A nanobody against a bacterial OmpA-like domain

The nanobody covered a mostly helical surface of a bacterial OmpA-like domain-containing protein, where a patch of aliphatic side chains lay beside charged ones. Structures and binding effects alike were computed, not measured.

Target sequence: MQSTAALKNIAKFLNANPEKKYLIVGHTDNVGDFDANIKLSTDRANAIVNVLVNKYSVNAAQLKAYGVGSTSPVANNATDDGTAINRRVEIVEQ

Starting nanobody: EVQLVESGGGLVQAGGSLGLSCSASGLTELIFIMGWYRQAPGKQREFVARIYVSGYIRYADTVKGRFTISRDNAKNTVYLQMNSLKPEDTAVYYCSSEDILPNDYWGQGTLVTVSS

Modelled complex:
């Protein structure tokens, strides 16, 4: 169960480091409206925070959610494979 | 753990219309995006349309104005209405889903054939 296992592992890591704070940063590909992509990436980051807090008992004070839209690509947005890679979430120690 | 099942494919004359549907089951509460891709013989799979849980929609340029994606979140079902079909729309159409992490899920595909 790939997604459930990933969420459980993230929660375990966060709960083992309760003094540390993390940013949940959402990213998009470059397709569509730029400002819409900011909102979409923010929505994804918030959804992850909500699941971690509500289902896996992570302390909400440990997490902040942000969306950066298409501003930080890691793959070529001109291809379908690259756009899929850019639609991602990163966990960044604050 | 998301399962996707497409339906609605078939043979249609150029200029005609066809509606596809895709039902999602399993771990559907984590779904963030549902959409459609297609693959013509000898070509790479290409994006057609996607819809986010917020209702935001995107289309490939090649289908804008002719195809409409919609969804029923309560039924975890996404639809693709295809109008003004052309022979170059002939392909296997795949339903796709992306969850919040992301992980991607794919249906088995449904064949659409547009004859001239």
């Amino acid at each position: 169960m790939q997604s459930t296992a990933a969420l459980k592992n993230i929660a375990k890591f966060l709960n083992a480091n309760p003094e540390k704070k993390y940013l949940i940063v959402g990213h998009t590909d470059n397709v569509g409206d730029f400002d819409a992509n900011i909102k979409l990436s923010t929505d994804r980051a918030n959804a992850i925070v909500n699941v971690l807090v509500n289902k896996y008992s992570v302390n909400a004070a440990q997490l902040k959610a942000y969306g950066v839209g298409s501003t930080s690509p890691v793959a070529n947005n001109a291809t379908d494979d690259g756009t899929a890679i850019n639609r991602r979430v990163e966990i960044v120690e604050q | 753990e998301v399962q996707l099942v497409e339906s609605g494919g078939g043979l249609v004359q150029a200029g005609g219309s066809l509606g596809l549907s895709c039902s999602a089951s399993g771990l559907t509460e984590l779904i963030f995006i549902m959409g459609w891709y297609r693959q013509a013989p000898g070509k790479q799979r290409e994006f057609v349309a996607r819809i986010y849980v917020s209702g935001y929609i995107r289309y490939a340029d090649t289908v804008k104005g002719r195809f409409t994606i919609s969804r029923d979140n309560a039924k975890n079902t996404v639809y693709l209405q295809m109008n003004s079909l052309k022979p170059e729309d002939t392909a296997v159409y795949y339903c796709s889903s992306e969850d919040i992490l992301p992980n991607d899920y794919w249906g088995q595909g449904t064949l659409v054939t547009v004859s001239s």

Numbering ran sequentially along each chain, without an antibody scheme, and all mutations were in the binder. At the start, its CDR1 laid Leu30 against target Leu7 and Val51, and Phe32 against target Leu40, Asp43 and Arg44. In CDR3, Glu98 formed a salt bridge with target Arg44, while Ile100 rested on target Ala47, Ile48 and Val51. Each variant was built on the running best and compared with it.

The first variant combined Y56R in CDR2 with D99L and L101W in CDR3, and the modelled interaction got weaker. The pose shifted: Arg56 left target Ala36 for Val31 and Gly32, Leu99 lost the side-chain hydrogen bond to target Ser3, and Trp101 moved off target Leu7 toward the chain's start. Binder Ile100 also lost target Ala47 and Ile48. No single mutation could be blamed.

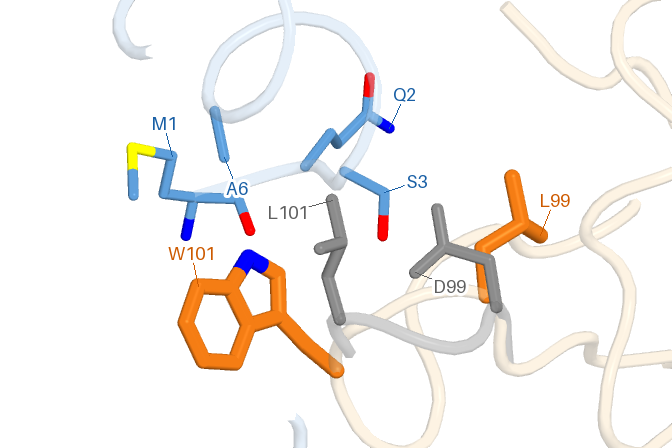
L101W and D99L near target Met1, Gln2, Ser3 and Ala6, with the old binder laid onto the new pose (old side chains gray, new ones orange, target blue). Each close-up shows one of several predicted models, with close polar atoms joined by dashes; only those that persist from model to model count as bonds in the text.

D99R alone was predicted to impair binding severely. Asp99 had hydrogen-bonded to target Ser3, whereas the arginine variant could not be placed reliably. A long, positive side chain probably suited this spot by the helix's start less than a short, negative one.

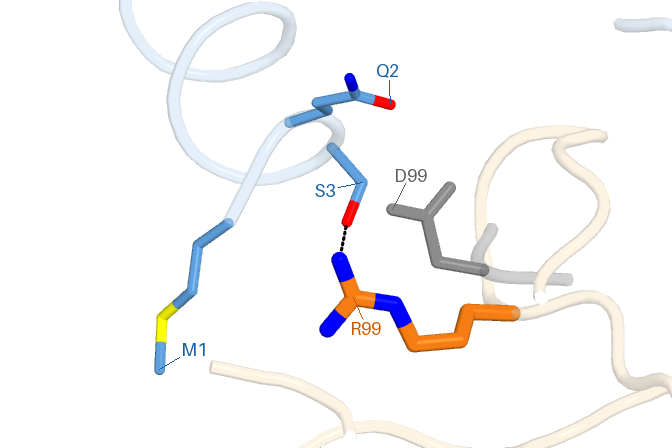
D99R beside target Met1, Gln2 and Ser3.

With L27G, E98L and L101M, the modelled interaction became far weaker, and no dependable pose emerged. Binder Leu27 had only grazed the target, but Leu101 had lain against target Ser3 and Leu7. Leucine at 98 could not form the salt bridge to target Arg44, one plausible cause among several.

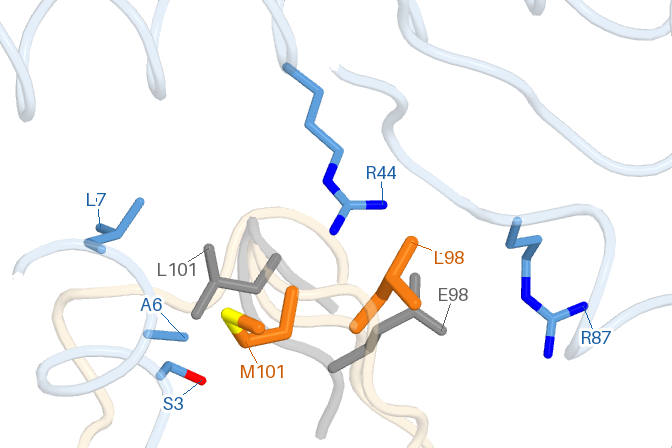
L101M and E98L with target Ser3, Ala6, Leu7, Arg44 and Arg87.

Y56D left predicted binding about the same. This CDR2 position traded a ring against target Ala36 for a salt bridge with target Lys39, apparently an even exchange. The starting design remained the running best.

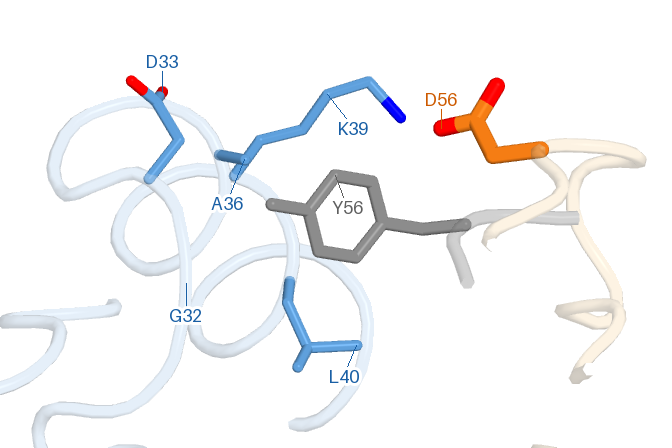
Y56D near target Gly32, Asp33, Ala36, Lys39 and Leu40.

N103V, in CDR3, made the modelled interaction stronger and was carried forward. Asparagine's hydrogen bond to target Ser3 gave way to valine's light contact with Met1 and Ser3, while binder Glu1 settled against target Gln2. These small changes did not clearly explain the gain.

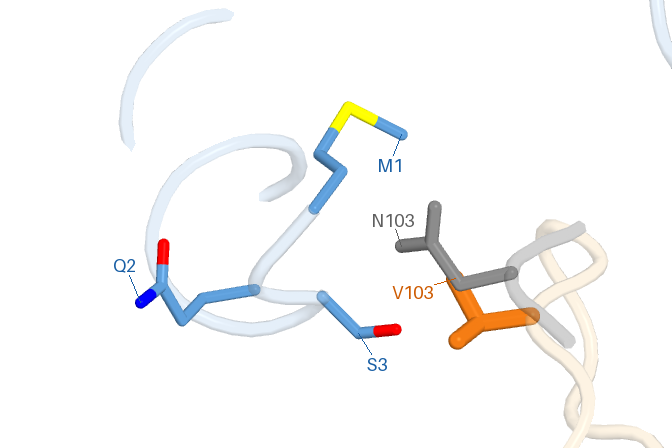
N103V beside target Met1, Gln2 and Ser3.

S54N, in CDR2, was predicted to impair binding. Like serine, asparagine only brushed target Leu40 and Asp43. Elsewhere, binder Phe32 gained contact with target Leu40 and binder Ile100 lost target Val51, so the cost may have been indirect.

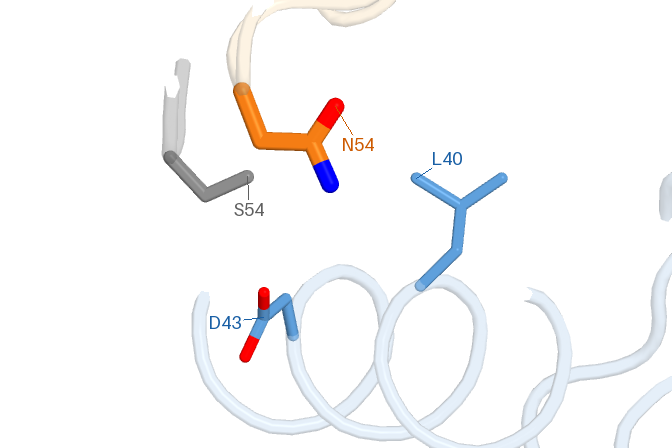
S54N near target Leu40 and Asp43.

L30F, E98F and D99E together weakened the modelled interaction greatly, leaving the pose uncertain. Leu30 had fitted against target Leu7 and Val51, Glu98 had paired with target Arg44 and Arg87, and Asp99 had bonded to target Ser3. Added bulk, lost charge or longer reach could each have mattered.

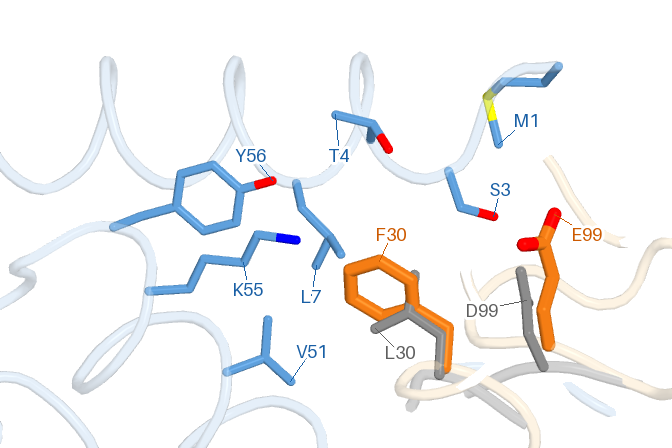
L30F and D99E, laid onto the earlier design's pose, with target Met1, Ser3, Thr4, Leu7, Val51, Lys55 and Tyr56.

Pairing L27Y with I100T also caused a large drop in predicted binding. Tyr27 found no lasting contact. Thr100 kept the backbone hydrogen bond to target Arg44 and still met Ile48, but lost Ala47 and Val51. The pose shifted, and binder Leu30 came off target Leu7 and Val51. Threonine was perhaps too small and polar for this greasy patch.

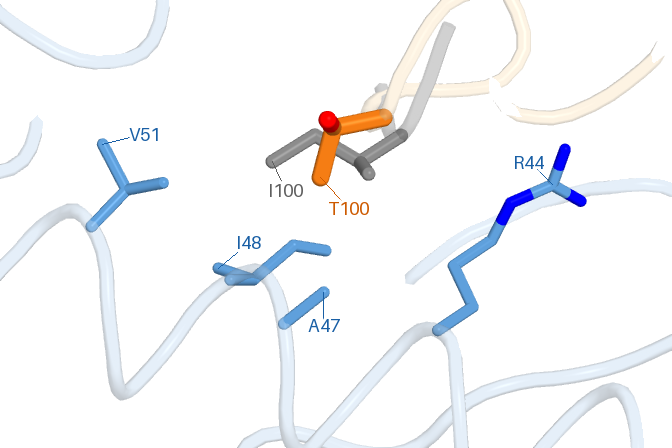
I100T with target Arg44, Ala47, Ile48 and Val51.

R58F with I100W was predicted to impair binding heavily. In CDR2, Phe58 kept arginine's contact with target Val31 and added Gly32. Trp100 reached target Leu7, Ile10, Ile48 and Val89 but gave up Ala47, Val51 and the backbone bond to Arg44, suggesting that hydrophobic bulk could not replace isoleucine's fit.

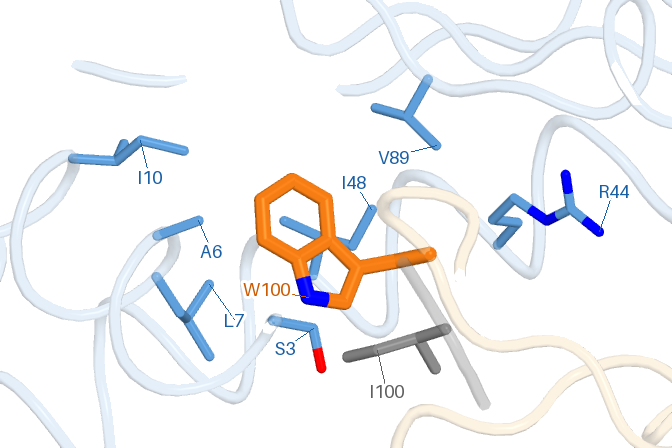
I100W among target Ser3, Ala6, Leu7, Ile10, Arg44, Ile48 and Val89.

I100M and the reversion V103N left the modelled interaction much weaker. Met100 abandoned target Ala47, Ile48 and Val51 for Gly26, His27 and Arg44, with a backbone bond to Val89. Asn103 held no consistent contact. Again, replacing Ile100 went with losing its hydrophobic seat, though it was never replaced alone.

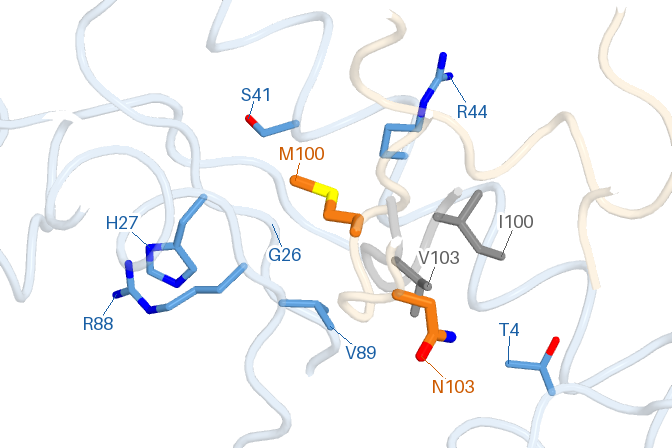
I100M and V103N with target Thr4, Gly26, His27, Ser41, Arg44, Arg88 and Val89.

Predicted binding fell steeply with L27T and L101S, and no trustworthy pose was found. Leu27 had just skimmed target Thr4 and Lys55, so the likelier culprit was swapping Leu101, which covered target Leu7, for a small polar serine. The pair could not be separated, however.

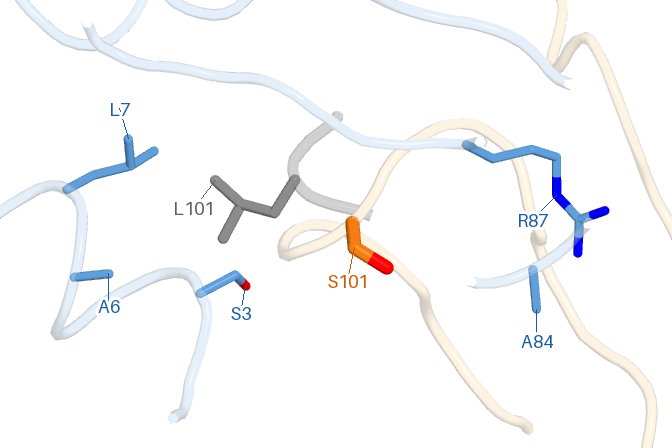
L101S near target Ser3, Ala6, Leu7, Ala84 and Arg87.

Y56W made the modelled interaction far weaker. Tyrosine had touched target Ala36 and Leu40, but tryptophan kept only Ala36, and binder Ile100 lost its backbone bond to target Arg44. Since aspartate had been tolerated here, the larger ring may have disturbed how the other loops sat.

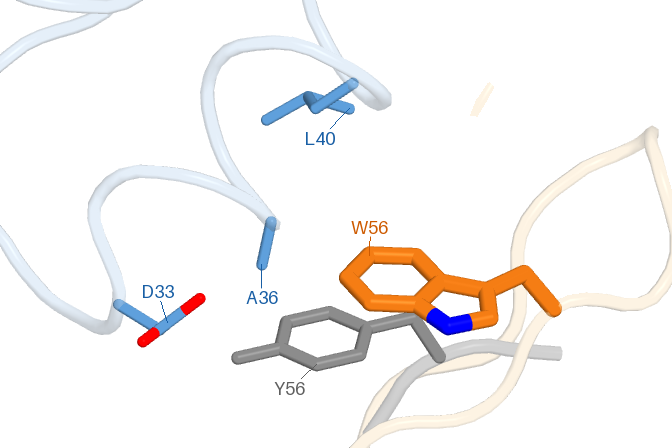
Y56W near target Asp33, Ala36 and Leu40.

Two CDR1 mutations, E29W and F32T, were predicted to impair binding badly. Trp29 lost glutamate's salt bridge to target Lys55, and Thr32 only glanced off target Arg44, where the ring had lain across Asp43 and Arg44. The pose shifted, taking binder Leu30 off its hydrophobic partners while binder Tyr52 met target Asp29 and Val31.

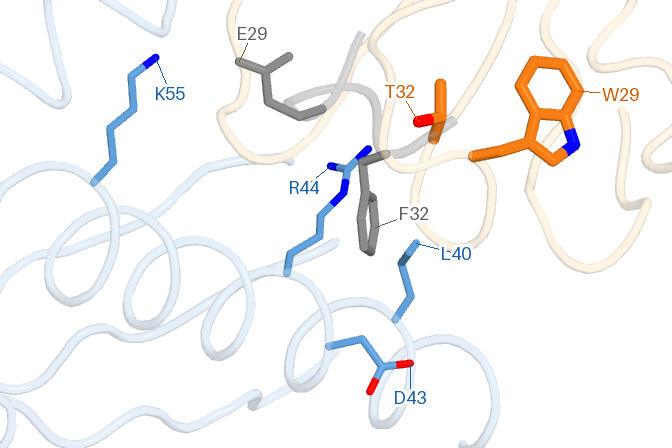
F32T and E29W with target Leu40, Asp43, Arg44 and Lys55.

On its own, R58E weakened the modelled interaction. Arginine had leaned on target Val31, while glutamate merely brushed Gly32. Binder Glu1 and Leu30 also lost target Gln2 and Val51, respectively, hinting at an effect beyond CDR2.

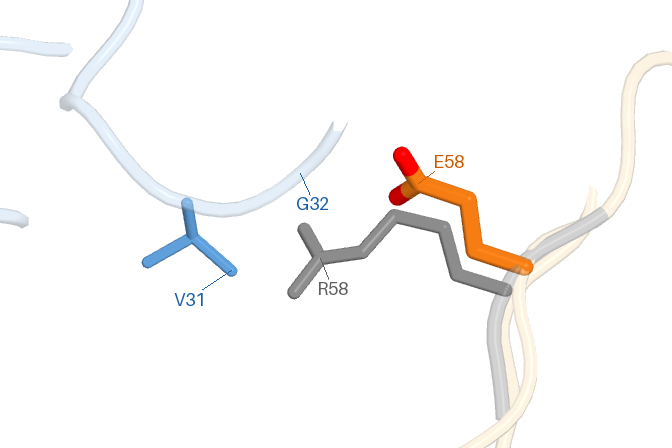
R58E near target Val31 and Gly32.

Combining V53T, R58E and V103N produced no clear change in predicted binding. Position 53 stayed clear of the target, Glu58 again skimmed target Gly32, and Asn103 regained its bond to target Ser3. Why these added up to a draw was unclear, and the N103V design remained the running best.

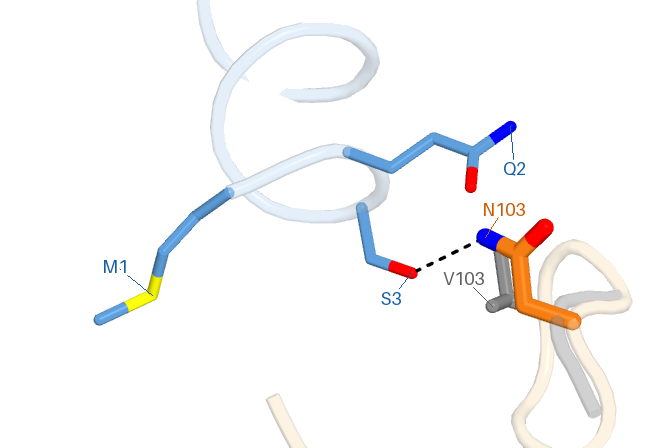
V103N beside target Met1, Gln2 and Ser3.

With T28V, S54N and P102F, the modelled interaction got stronger, and all three were kept. Position 28 made no lasting contact before or after, but Asn54 now hydrogen-bonded to target Asp43. In CDR3, where proline had hardly reached the target, Phe102 lay against its Arg44, Arg87, Arg88 and Val89, and binder Leu101 gained target Ile48. Aromatic rings pair well with arginines, and S54N alone had been unfavorable, so Phe102 was a plausible but unproven source of the gain.

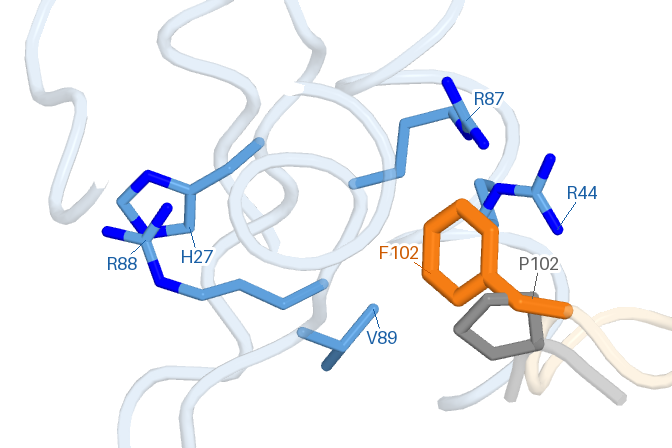
P102F among target His27, Arg44, Arg87, Arg88 and Val89.

F102R was predicted to impair binding sharply. Arg102 kept target Arg87 but left Arg44, Arg88 and Val89 for Ile85 and the backbone of Ala84. Binder Arg50 ended up near target Arg87, and the bonds from binder Asn54 to target Asp43 and binder Asp99 to target Arg44 disappeared. This arginine-rich patch probably repelled extra positive charge.

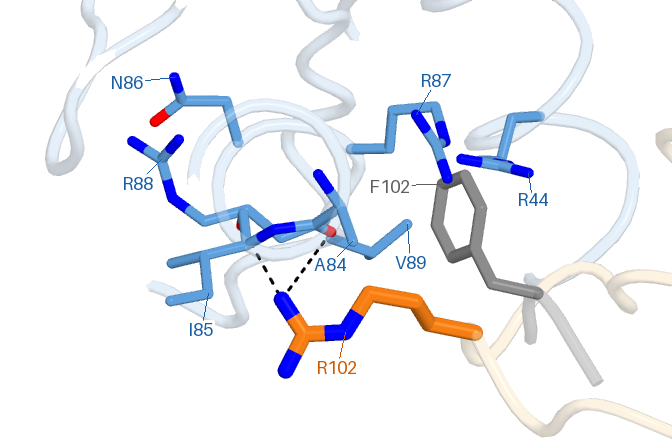
F102R with target Arg44, Ala84, Ile85, Asn86, Arg87, Arg88 and Val89.

I33S in CDR1, together with R58E, was predicted to improve binding, and both were kept. Ile33 had grazed target Arg44, and Arg58 had grazed target Gly32, Asp33 and Ala36. Neither replacement kept a regular contact, and binder Phe102 lost target Val89. The contacts did not explain the gain, and R58E's mixed history suggested that its effect depended on context.

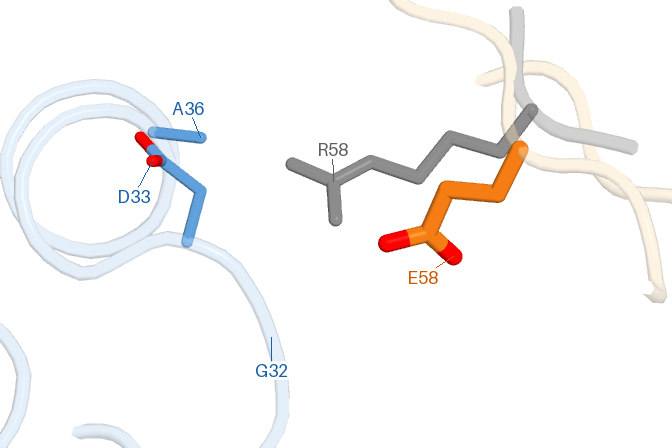
R58E near target Gly32, Asp33 and Ala36.

That variant was the best overall, carrying T28V, I33S, S54N, R58E, P102F and N103V. Its interface was modelled with confidence, and its predicted binding was far stronger than the starting design's.

Final nanobody: EVQLVESGGGLVQAGGSLGLSCSASGLVELIFSMGWYRQAPGKQREFVARIYVNGYIEYADTVKGRFTISRDNAKNTVYLQMNSLKPEDTAVYYCSSEDILFVDYWGQGTLVTVSS

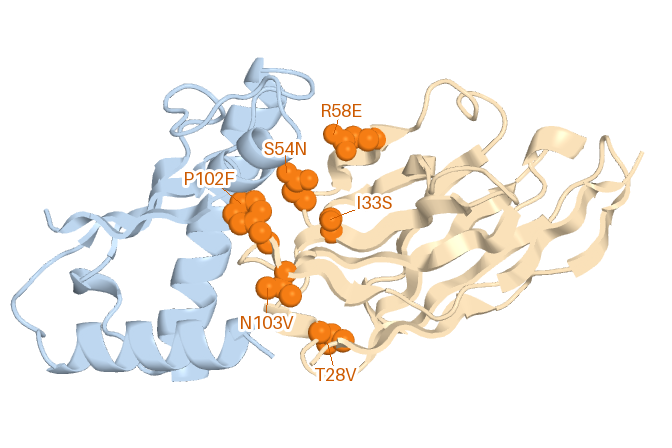
The final complex, with the target pale blue, the binder pale orange and side chains that differ from the start as orange spheres.

The predictions favored covering the target's Leu7, Ala47, Ile48 and Val51 with branched aliphatic side chains, supplied by binder Leu30, Ile100 and Leu101, although these were only tested in combinations. Target Arg44 was the hub, taking a salt bridge from binder Glu98, backbone hydrogen bonds from Asp99 and Ile100, and ring contacts from Phe32 and Phe102, the latter also covering target Arg87 and Arg88. Around the rim, the favored design offered Asp99 to target Ser3, Glu29 to target Lys55, Asn54 to target Asp43, and Tyr52 and Tyr56 to target Leu40, with aspartate a tolerated alternative at 56. On the binder, the predictions argued most clearly against arginine at 99 or 102 and tryptophan at 56, and more tentatively against removing the charge at 98 or putting bulky rings or small polar residues in place of the aliphatic core.